Client: A methionine sits among acidic side chains on a helix of my target, the mitochondrial J-type co-chaperone jac1 from Schizosaccharomyces pombe. How does my nanobody meet it?

The target is: FHSSSCQSEAKNFYKQFEGDISDPPPKGPFDIDLGALKSSYLRKMKTLHPDVAQGKDAALAQRDSAELSKAYNTLKAPLTRAEYILQLQGINPVSEDISNSDPEFLMEIMDVHENISASRDSPEKLLQLSQENQGRKVQEINEIRKAMESSNWDSALLYVNRLRYWNTIDKILHDL

The starting nanobody is: EVQLVESGGGLVQPGGSLTLSCAASGSIFSINALAWYRQAPGKKRELVAGITSGGSTVYMDSVKGRFTISRDNAKNSVYLQMNSLRAEDTAVYYCAAYPWLSRYGYDYWGQGTLVTVSS

Consultant: Every structure and outcome here is a computed prediction, not a measurement. Numbering is sequential along each chain, with no antibody scheme. That methionine is target M107, and binder V58, P99 and W100 rest against it. On either side, binder framework residue Y37 hydrogen-bonds to target E104, and CDR2 residues T52, G54 and S56 do the same to target E114.

Client: The first round makes R103S, Y104R and G105T in CDR3. How does this variant bind compared with the start?

Consultant: It is predicted to bind about as well. Binder position 103 sheds a positive charge near target R162, but the new arginine at 104 puts one back, trading packing on target Q139 for a salt bridge to E108. The pose shifts and binder W100 leaves target M107, so gains and losses may cancel. The start remains the parent sequence, on which the next round builds.

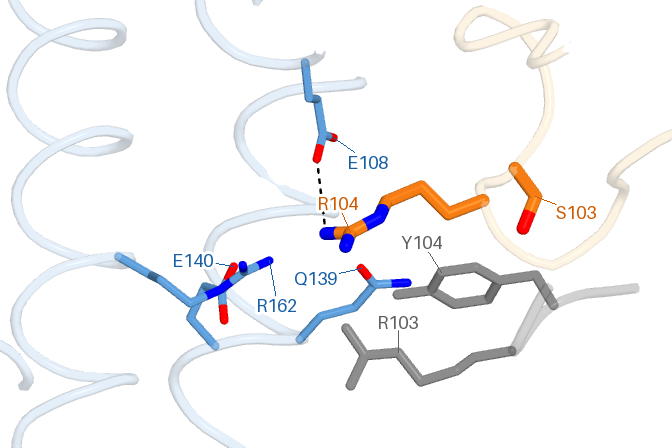
Y104R and R103S near target E108, Q139, E140 and R162, with the old binder laid onto the new pose, old side chains gray, new ones orange and target residues blue. In every panel, a dashed line is a polar contact in that particular model; the description keeps to bonds found in a majority of the models.

Client: Do R103Y, G105S and Y106F, also in CDR3, strengthen binding?

Consultant: No, predicted binding weakens, and they are dropped. Binder R103 sits near a like charge, while G105 and Y106 have no steady partners. The variant cannot be placed reliably, so contacts offer no explanation.

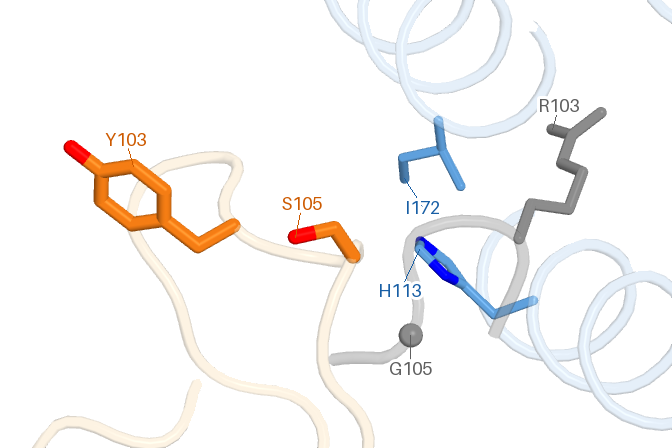
R103Y and G105S, with target H113 and I172.

Client: How would you categorise A33Y in CDR1 with Y104T and Y106M?

Consultant: Strongly affinity-reducing, by prediction, so the parent sequence stands. There, binder A33 grazes target D111 and binder Y104 lies against target Q139. Crowding the first contact or losing the second could hurt, but the variant's pose is too uncertain to tell.

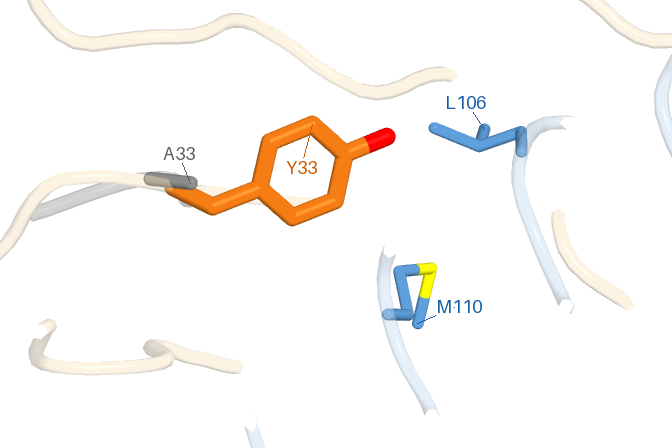
A33Y, with target L106 and M110.

Client: How does the I31S, A33Y and G105Y variant compare?

Consultant: It is expected to bind far more weakly and is discarded. Binder I31 and G105 have no lasting contacts to lose, and again no dependable pose emerges. A33Y is shared with the previous round, which makes it a suspect, though it is not isolated.

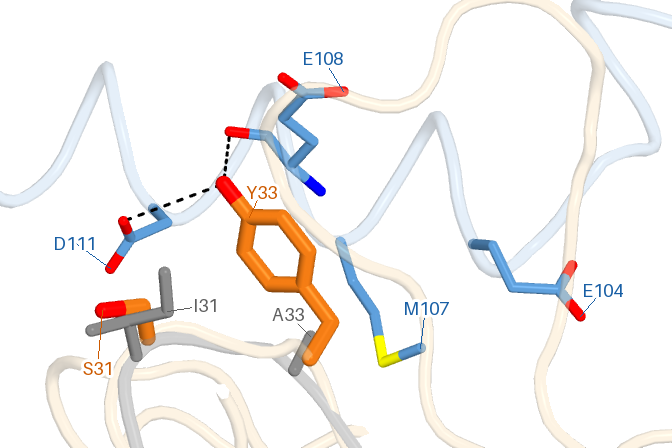
A33Y and I31S, with target E104, M107, E108 and D111.

Client: Do Y98R, L101G and G105Y in CDR3 bring stronger binding?

Consultant: Yes, stronger binding is predicted, and this becomes the parent sequence. None of the replaced residues has a steady contact. Now binder R98 forms a salt bridge with target E104, binder G101 brushes target E108 and R136, and binder Y105 stays free. Binder T52 also gains target M107, and binder R103 moves clear of target R162. Better charge matching plausibly helps, but the credit belongs to the set.

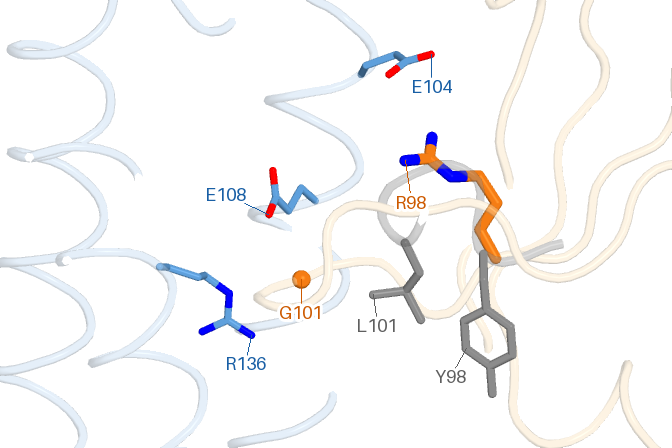
L101G and Y98R, with target E104, E108 and R136.

Client: Which category fits V58I in CDR2 with S102G and R103Y?

Consultant: Affinity-reducing in the prediction, so they are not kept. Binder I58 loses valine's contact with target M110, while binder positions 102 and 103 move from around target E132 to Q128. The shifted pose adds hydrogen bonds to target D111, but breaks the salt bridge to E104 and takes binder T52 and W100 off target M107, which may cost more.

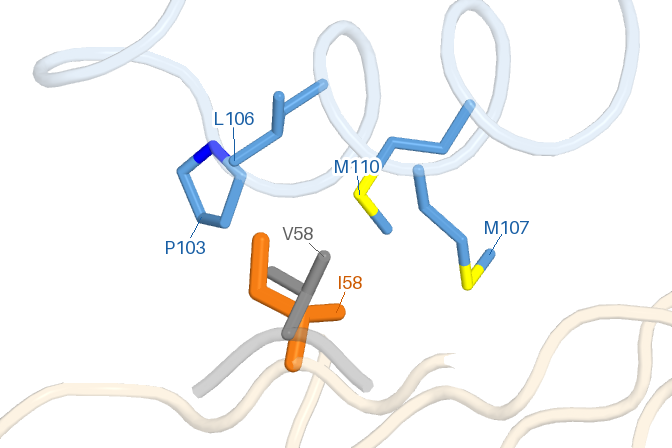
V58I, with target P103, L106, M107 and M110.

Client: Describe binding with I28T in CDR1 plus R103Y.

Consultant: It is modelled as weaker, and the parent sequence stays. Binder position 28 has no stable contact either way. Tyrosine at 103 lies across target E132, G135 and R136, where arginine only skims E132. However, binder R98 swaps target E104 for D111 and nears the positive R136, and some packing on target M107 and M110 goes. Those changes may outweigh the ring's gains.

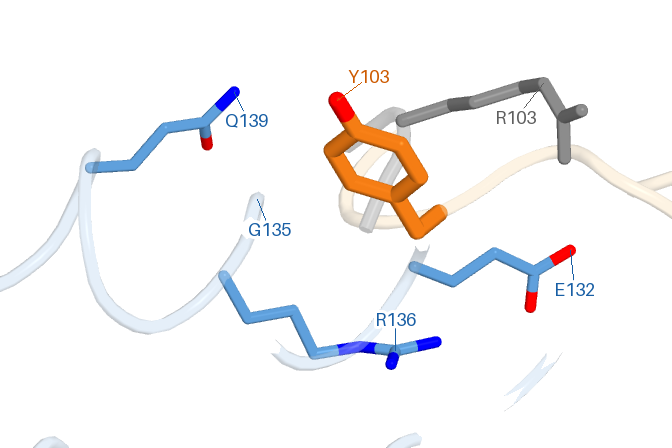
R103Y, with target E132, G135, R136 and Q139.

Client: Do A33W, P99V and R103Y tighten binding?

Consultant: No, computed binding weakens, so they are set aside. Binder W33 presses on target M107 and D111, which alanine hardly reaches. Binder position 99 stays unengaged, and Y103 only brushes target G135 and Q139. As the pose moves, binder T52 loses both target methionines and binder R98 switches from target E104 to E108, possibly offsetting the added packing.

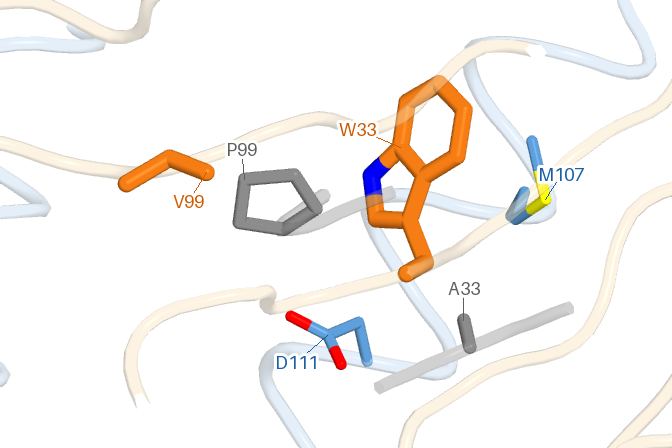
A33W and P99V, with target M107 and D111.

Client: How do you categorise R103Y alone?

Consultant: About affinity-neutral, as predicted, leaving the parent sequence unchanged. In place of arginine's light touch, tyrosine packs against target E132 and G135 and hydrogen-bonds to the Q131 backbone. Binder W100 gains contacts too, but packing is lost at target E104, M107 and M110. It looks like an even trade.

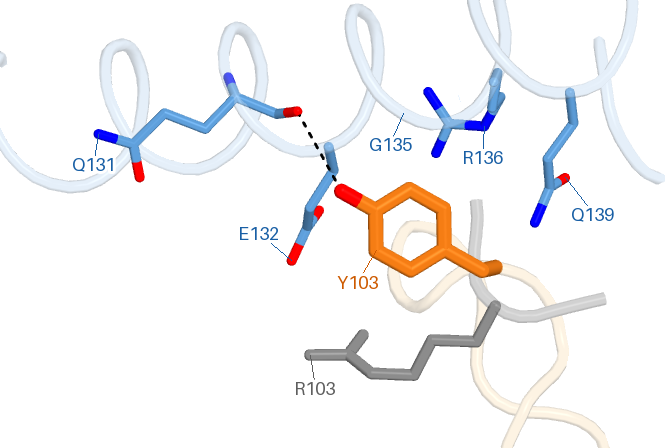
R103Y, with target Q131, E132, G135, R136 and Q139.

Client: How does a variant with I28T, I31R, P99I, G101S and S102K bind?

Consultant: It is predicted to bind more tightly and becomes the parent sequence. Binder K102 makes a backbone-to-backbone hydrogen bond with target E132, replacing serine's glancing contacts. Binder R31 just reaches target N115, while T28, I99 and S101 have no steady partners. In the shifted pose, binder S53 hydrogen-bonds to target D111 and N115. These bonds may explain the gain, which comes despite losing binder R98's salt bridge; no single substitution can claim it.

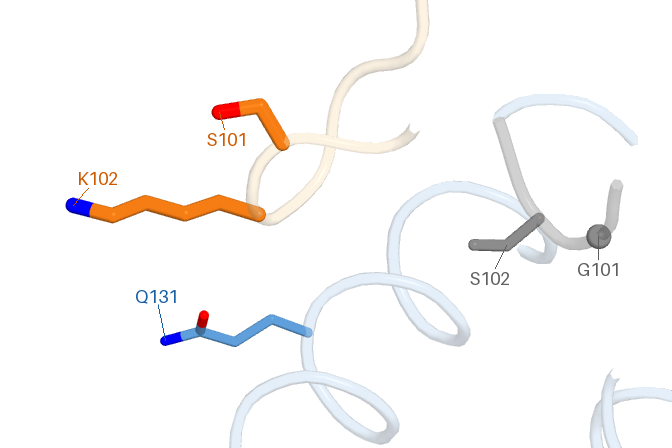
S102K and G101S, with target Q131.

Client: Does I99V in CDR3 give stronger binding?

Consultant: No, expected binding roughly matches the parent sequence, which keeps I99. Neither side chain holds on to the target, which probably explains the tolerance. Binder R31 approaches the like charge of target K125, and binder Y37 loses packing on target E104, with little apparent effect.

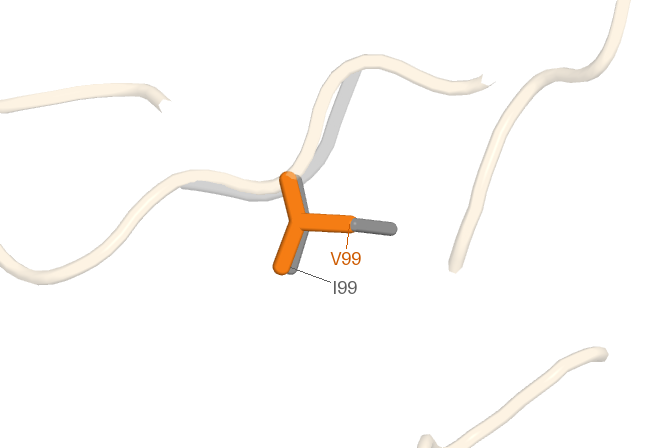
I99V, with no target residue close enough to draw.

Client: Which category fits S27F, N32Y, A33W, A97T and R103Y?

Consultant: Affinity-enhancing, according to the prediction, and all five enter the parent sequence. Where binder A33 meets only target D111, tryptophan also covers M107 and hydrogen-bonds to E108. Its broad ring and NH group suit a greasy patch edged with acids. Binder Y103 lies on target Q131 and Q134 just as arginine does, binder positions 27, 32 and 97 stay unengaged, and binder Y105 leaves target Q139. W33 is a tempting explanation, but it also appears in an earlier losing set, so any benefit seems to depend on context.

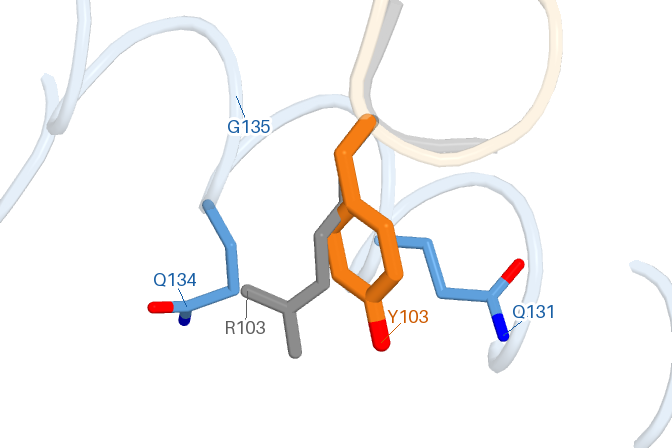
R103Y, with target Q131, Q134 and G135.

Client: Describe the variant with G50N in CDR2 and W100H in CDR3.

Consultant: Its modelled binding is far weaker, and neither substitution is kept. Binder N50 presses on target M107, which glycine only grazes, while binder W33 loses that methionine. Binder H100 gains hydrogen bonds to target E108 and R136 but gives up tryptophan's contact with G135. Framework packing on target P103 and E104 also goes. Crowding at 50, the smaller ring at 100, or both could be responsible.

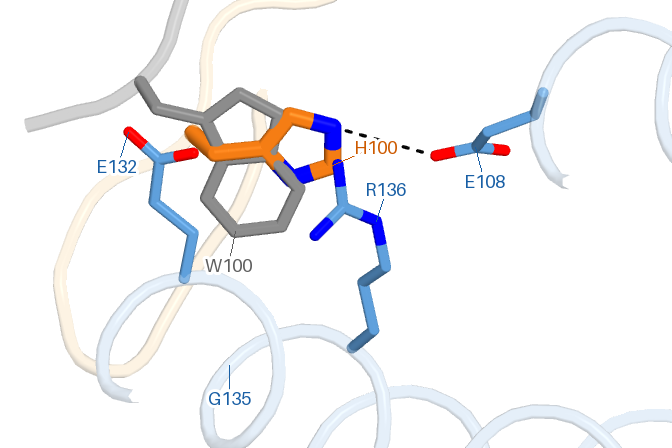
W100H, with target E108, E132, G135 and R136.

Client: Do S56L in CDR2 and W100Y strengthen binding?

Consultant: No, binding is predicted to weaken, so the parent sequence holds. Leucine still meets target M110 but cannot supply serine's hydrogen bond to E114. Binder Y100 hydrogen-bonds to target E108 yet no longer covers G135. Binder R98 regains target E104 while nearing the positive R162, and some packing on target E104, L106 and Q131 disappears. Either substitution could carry the cost.

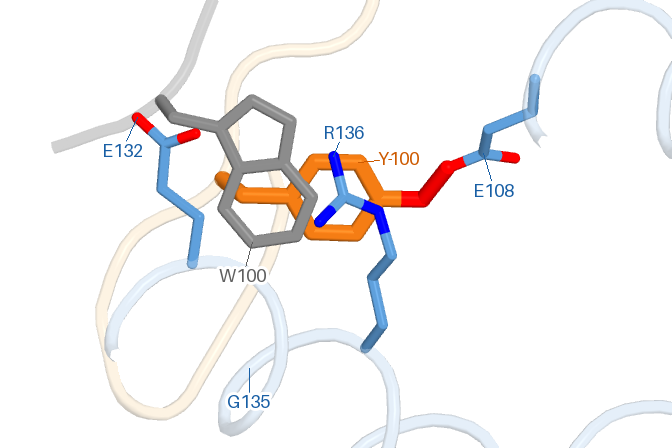
W100Y, with target E108, E132, G135 and R136.

Client: Which design comes out best overall?

Consultant: The one from round twelve, with a confidently modelled interface and far better predicted binding than the start. Its sequence is: EVQLVESGGGLVQPGGSLTLSCAASGFTFSRYWLAWYRQAPGKKRELVAGITSGGSTVYMDSVKGRFTISRDNAKNSVYLQMNSLRAEDTAVYYCATRIWSKYYYYDYWGQGTLVTVSS

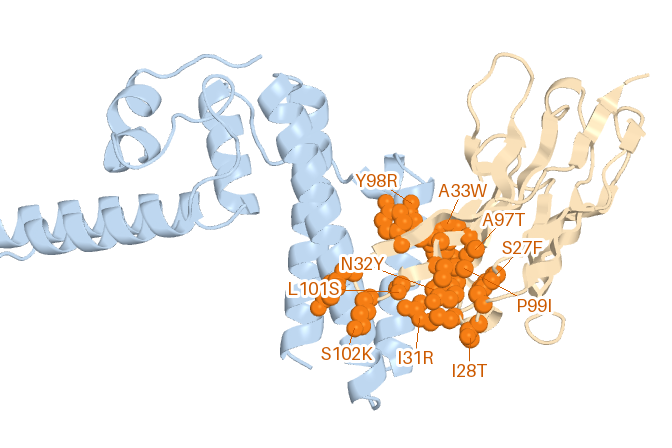
The whole final complex, with the target pale blue, the binder pale orange and side chains that differ from the start as orange spheres.

Client: What does this target want from a binder?

Consultant: The predictions favor nonpolar cover for target M107, supplied by binder W33, A35 and V58, surrounded by hydrogen-bond donors for the acids. In CDR2, small residues suit that job: binder T52, G54 and S56 bond to target E114, and binder S53 to target D111 and N115. Framework Y37 and L47 hold the end at target P103 and E104. Across target Q131 to R136, the favored design lays the aromatic rings of binder W100 and Y103, though arginine at 103 does about as well in the one direct comparison. Binder R31 adds a salt bridge to target E132.

The predictions lean against tyrosine at binder position 33, asparagine at 50, leucine at 56 and smaller rings at 100, although each is seen only alongside other substitutions. They also caution against adding a contact at the expense of packing already in place around the methionines.